Interviewer: How does a small helical binder cover an oily helix flanked by charged side chains? The target is the transcriptional repressor DicA, from Eubacteriales: MEFDYKGIGSRLQKRRKELGYTQEYVSEQTGITPFYISKMENGHVRFSLDMLITLTNCLKMDLGTALFGQRLIRDNTPASDFLFFYERASKKQRQILDNLVELIKTI

The starting minibinder is: HSRRERRRSEEERIRERYRTAFALAGRVMELLIRKDFTDEELDAIDRFVKKAIKKGKDAIAVLRFLIRQLESPDPFDYEAFEAYV

This is the structural model for those sequences.
Amino acid sequence: MEFDYKGIGSRLQKRRKELGYTQEYVSEQTGITPFYISKMENGHVRFSLDMLITLTNCLKMDLGTALFGQRLIRDNTPASDFLFFYERASKKQRQILDNLVELIKTI
Amino acid sequence: HSRRERRRSEEERIRERYRTAFALAGRVMELLIRKDFTDEELDAIDRFVKKAIKKGKDAIAVLRFLIRQLESPDPFDYEAFEAYV
Repeated sequence: MEFDYKGIGSRLQKRRKELGYTQEYVSEQTGITPFYISKMENGHVRFSLDMLITLTNCLKMDLGTALFGQRLIRDNTPASDFLFFYERASKKQRQILDNLVELIKTI
Repeated sequence: HSRRERRRSEEERIRERYRTAFALAGRVMELLIRKDFTDEELDAIDRFVKKAIKKGKDAIAVLRFLIRQLESPDPFDYEAFEAYV
């Protein structure tokens, strides 16, 4: 089963349009080029976790909603805490998290 | 069940595994940020994850093991990580 980059991209685009944001506005806020944002929204790139978190933060969007269309299920931690924690992560911590995503892709 | 219904049921089962895995990865992230692991300990964790990928270990089992180790109040157990992979 392929990782659902198209589904994720579709949800990102829908949320951007709900907010009335252009790709150019999101580009200015995130530092991601409008071209790359377009590719992410159409599922045409295998984007990094860092880029996904940056984009979902700009779009005021829960990461679980982006990934699966629903919030991440955690016992006592809301999904917004995931974005908070990632933004505070060191370079070494982010390297581990990126490799965890690579591990998950092997499912 | 029809072949279409079996395929849809299997797809939902796989999606649920992804949801579980990402929830567990979120817990790992929380532990890494909230607990004060040294650079040496972080390097060991990173090597462990890379090795688990290379050896084809089950992703969810690896994540659950990692959470158990990171949640422990005991000193960091380098041997447990090495033995697992």

Designer: It must fit nonpolar surfaces together without stranding charges. All structures and binding effects here are computed, not measured. Each mutant is compared with the parent sequence, the best binder so far.

Interviewer: Is M29A, in the binder's first helix, bad news for binding?

Designer: No, it's predicted good news, and joins the parent sequence. Alanine keeps methionine's contacts with target F85 and L97, while binder L32 gains target L97 and binder I33 gains target R88. Less bulk may let the helix settle closer.

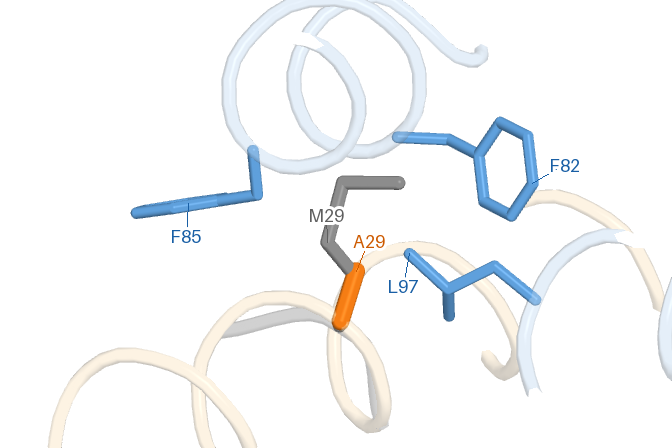
M29A near F82, F85 and L97, with the old side chain gray, the new orange and target residues blue. In every panel, a dashed line is a polar contact in that particular model; only those that persist from model to model count as bonds in the text.

Interviewer: Would D46N, in the second helix, raise or lower binding?

Designer: Neither, by prediction, so the parent sequence stays. Both residues touch target I96 and hydrogen-bond to N99; asparagine adds Q95. The charge seems dispensable.

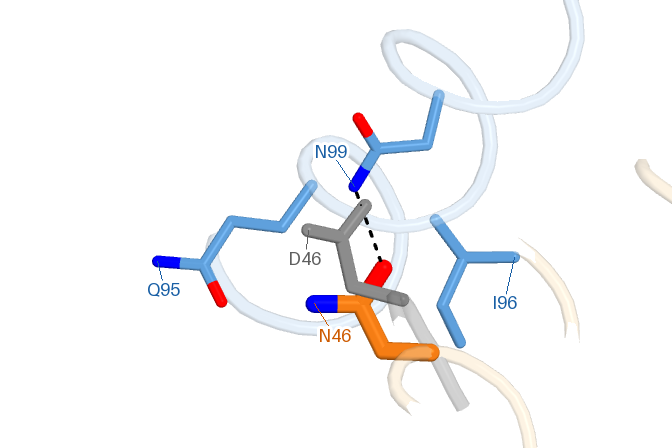
D46N with target Q95, I96 and N99.

Interviewer: Might R19E, back in the first helix, bind more poorly?

Designer: No, predicted binding is similar. Arginine touches target P78 and hydrogen-bonds to the N76 backbone, whereas glutamate only grazes L72. Those contacts apparently contribute little.

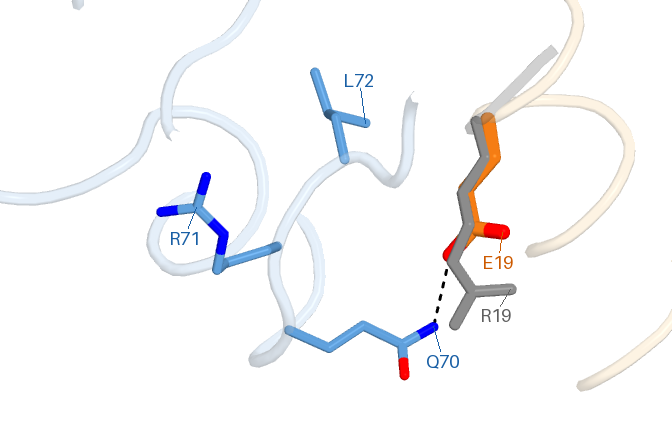
R19E with target Q70, R71 and L72.

Interviewer: Do F22W, I33V and D46N together improve binding?

Designer: Yes, in the prediction, and all three enter the parent sequence. Tryptophan keeps target A79 and I104, trading F68 and T77 for P78, F82 and V101. Valine retains target F85, R88 and A89, and asparagine still bonds to N99. The broader ring plausibly fills a nonpolar hollow, though its contribution isn't isolated.

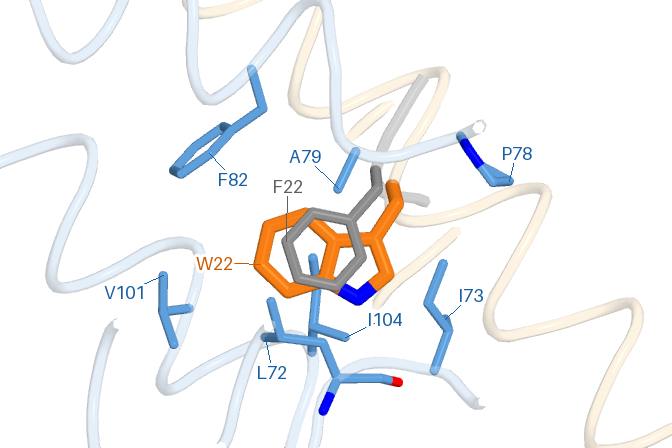
F22W with target P78, A79, F82, V101 and I104.

Interviewer: Would Y18N, A21D and D43E count as affinity-maturing?

Designer: No, they erode predicted affinity. Asparagine loses tyrosine's contacts with target I73, I104 and I107, and aspartate puts a charge against I104. Either could be costly on this oily patch. Glutamate preserves the salt bridge to target K92.

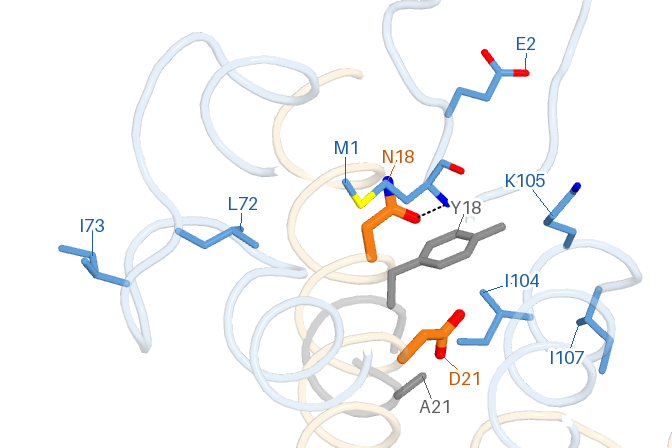
Y18N and A21D with target I73, I104 and I107.

Interviewer: Is R15E bad news?

Designer: It's predicted to be neither good nor bad. Arginine only brushes target R74, and glutamate R71 and L72, so this first-helix position seems peripheral.

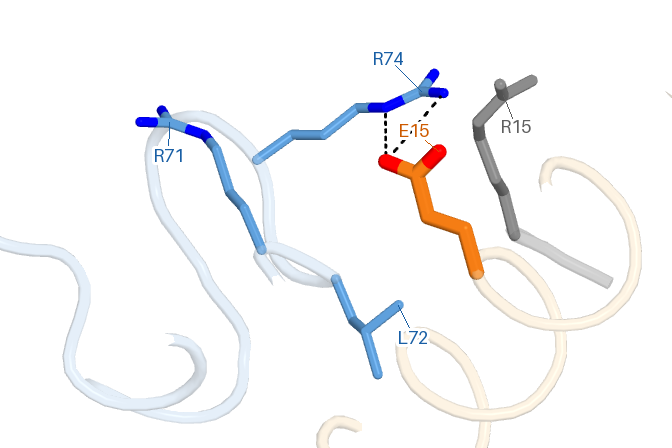
R15E with target R71, L72 and R74.

Interviewer: Should nearby R17E raise or lower binding?

Designer: Predicted binding is unchanged, and the parent sequence stands. Glutamate rests against target I107, which arginine just skims, but that nonpolar side chain offers neither a charged partner.

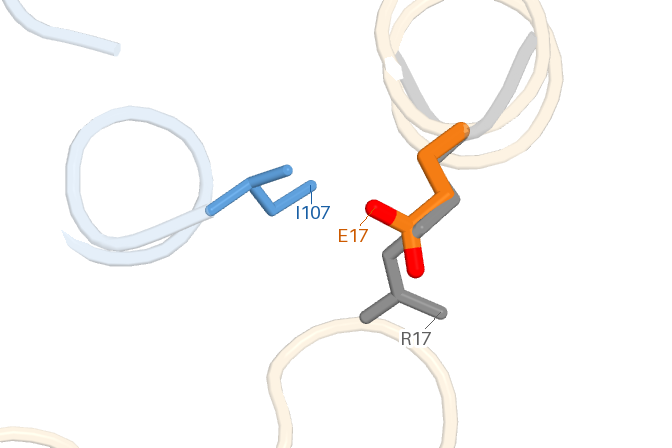
R17E with target I107.

Interviewer: Might Y18N with G26V and E30W bind more poorly?

Designer: Yes, poorer binding is expected. Valine makes firmer contact with target D81, F82 and F85, and tryptophan adds M1 and F3, but asparagine hardly reaches I104 or I107. Both Y18N mutants fall back, suggesting the ring matters, though neither tests it alone.

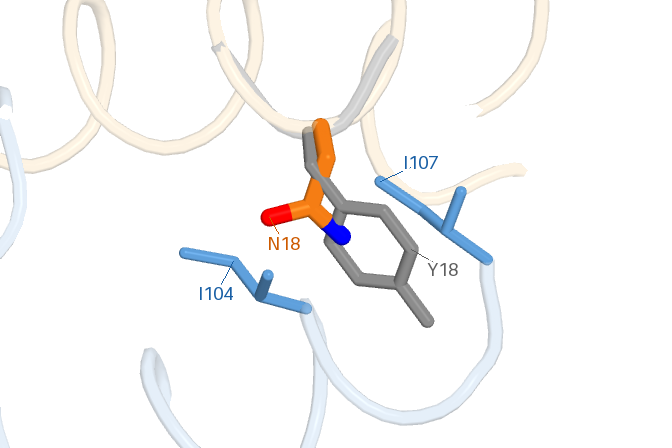
Y18N with target I104 and I107.

Interviewer: Do V28I, A29I and L66V improve binding?

Designer: No, predicted binding is much worse. Binder I28 still meets target L100, which third-helix position 66 stops grazing. Binder I29 adds target F85, but binder W22, A25 and L32 each lose a contact. Branched bulk at 29 may wedge the helices apart.

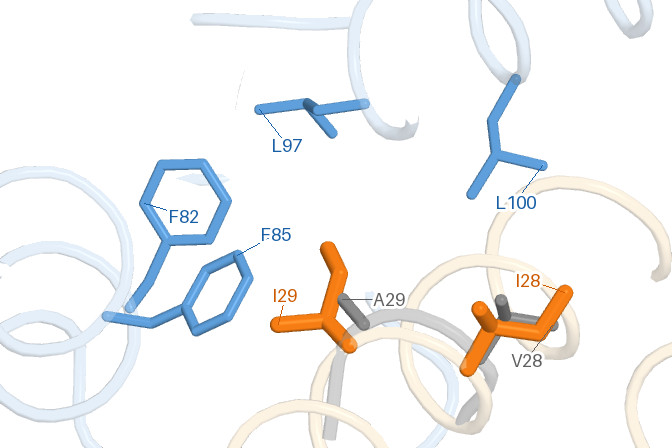
A29I and V28I with target F82, F85, L97 and L100.

Interviewer: Would R19P, A23L and I45D mature affinity?

Designer: No, modelled affinity drops. Proline loses arginine's salt bridge, in this parent sequence to target D75, and leucine finds no steady partner. Aspartate replaces a nonpolar contact with target I96. The binder shifts, and its W22 leaves target A79, V101 and I104. Since R19E was tolerated, helix distortion by proline or the misplaced charge seems likelier than lost arginine contacts to explain it.

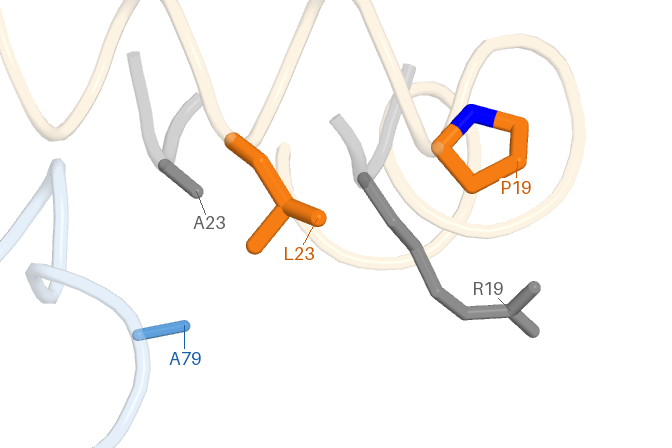
R19P and A23L with target A79.

Interviewer: Are V33Y, D39Q and N46T bad news?

Designer: No, they're predicted to be neutral. Tyrosine keeps target F85 and R88 but loses A89, and glutamine still touches K92. Threonine gives up the hydrogen bond to target N99, which therefore looks optional.

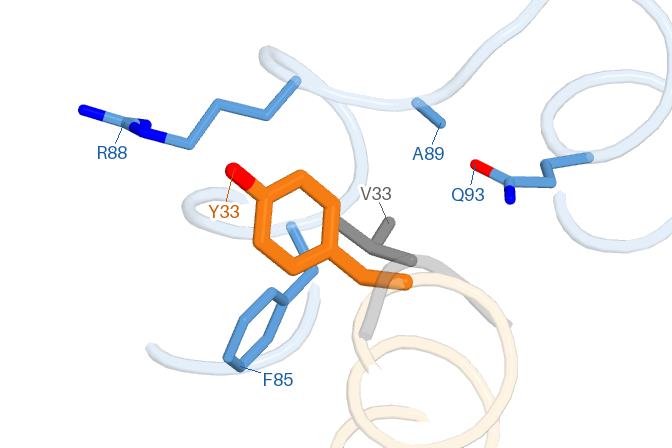
V33Y with target F85, R88, A89 and Q93.

Interviewer: Would N46F alone raise or lower binding?

Designer: Neither, according to the prediction, so the parent sequence stays. Phenylalanine lies against target Q95 and I96 without bonding to N99. This position apparently accepts quite different chemistries.

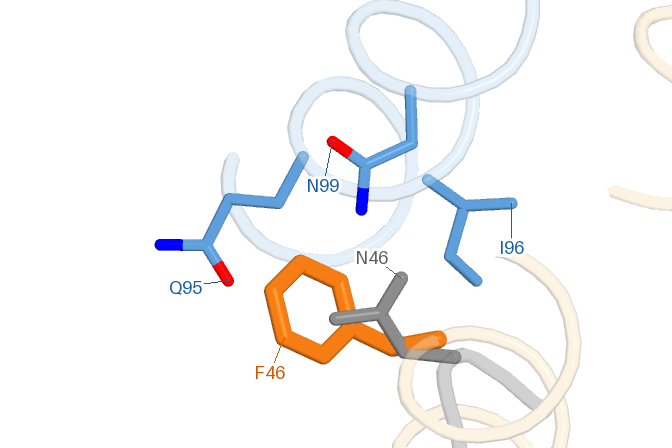
N46F with target Q95, I96 and N99.

Interviewer: Might W22Y, A25Y and A59F bind more poorly?

Designer: Yes, far poorer binding is expected. The binder shifts, and its Y22 turns toward target L63, L67 and F68, hydrogen-bonding to the G64 backbone. Binder Y25 takes over target V101 and I104, previously tryptophan's partners, while third-helix F59 adds I104. Large rings replacing alanines may crowd the interface, despite the new contacts.

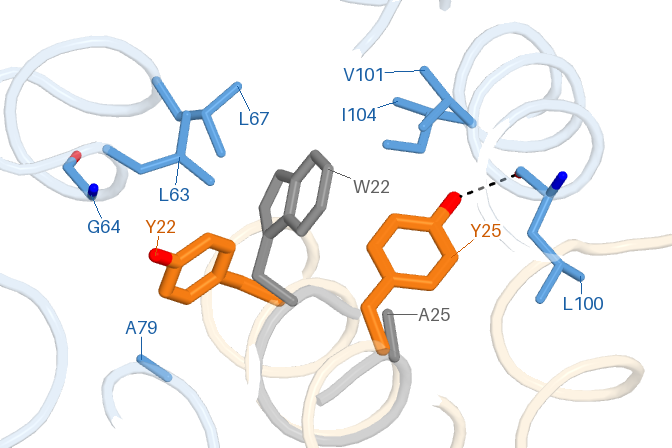
W22Y and A25Y with target L63, G64, L67, A79, L100, V101 and I104.

Interviewer: Do R19Q, W22I and A29Q improve binding?

Designer: No, they make predicted binding far worse, with the binder displaced. Its Q19 loses the bridge to target D75, and isoleucine abandons tryptophan's hollow for F3, L49 and L67. Binder Q29 keeps target L97 but loses F82. Losing the ring and adding polar bulk at 29 could both hurt.

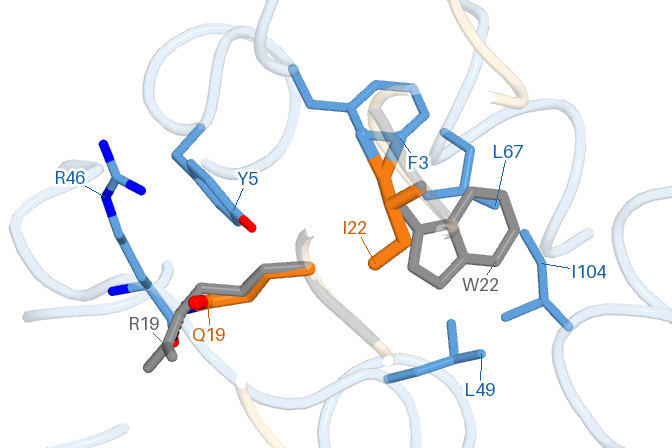
W22I and R19Q with target F3, Y5, R46, L49, L67 and I104.

Interviewer: Would E30N, V33F and L63I be affinity-maturing?

Designer: No, computed affinity falls. Asparagine still touches target F85, phenylalanine loses A89, and third-helix isoleucine swaps L100 for I104. Tyrosine at 33 also lost A89 in a neutral mutant, so the contacts identify no clear cause.

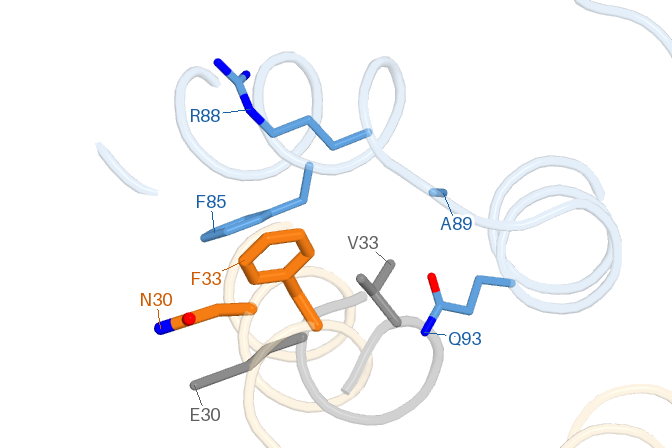
V33F and E30N with target F85, R88, A89 and Q93.

Interviewer: Are V28F, A29G and E30D bad news?

Designer: Yes, a loss is predicted. Phenylalanine extends from target L100 to I96 and L97, and aspartate keeps F85. Glycine, however, loses target F82 and scarcely reaches L97. It may leave a gap or loosen the helix, though the three changes can't be separated.

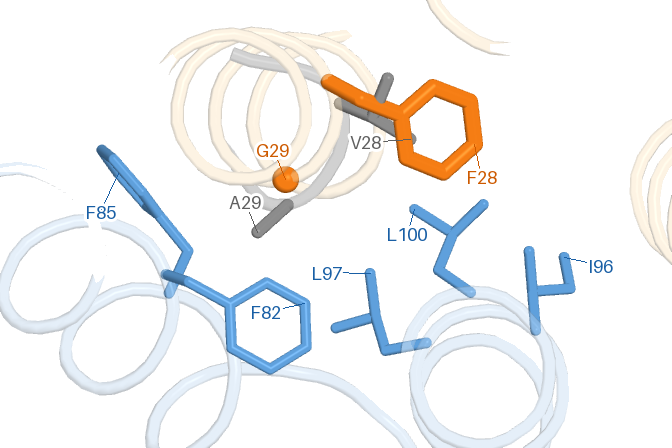
V28F and A29G with target F82, F85, I96, L97 and L100.

Interviewer: Which design comes out best?

Designer: The one carrying F22W, M29A, I33V and D46N. It is predicted to bind far better than the start, with a confidently modelled interface: HSRRERRRSEEERIRERYRTAWALAGRVAELLVRKDFTDEELDAINRFVKKAIKKGKDAIAVLRFLIRQLESPDPFDYEAFEAYV

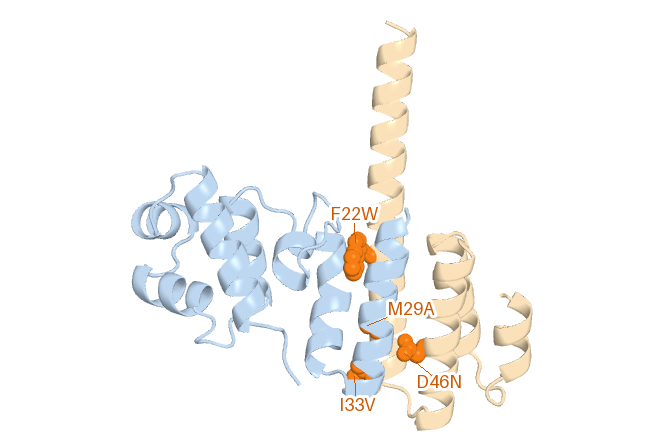
The final complex, with the target pale blue, the binder pale orange and changed side chains as orange spheres.

Interviewer: What does this target want from a binder?

Designer: The predictions favor a closely fitted nonpolar face. That means tryptophan at binder 22 among target P78, A79, F82, V101 and I104, tyrosine at 18 over I104 and I107, and alanine at 29 against F82 and L97. Only that alanine's benefit is isolated. Small residues at binder 21, 25 and 59 accompany this fit, while aliphatic ones at 28, 45 and 63 cover target I96, L100 and L103.

Binder 15, 17, 19 and 46 tolerate changes of charge or polarity. The predictions disfavor combinations that put charges against the oily surface, proline in the first helix, bulk at 25, or glycine or larger residues at 29. Extra contacts do not reliably compensate for disturbing the fit.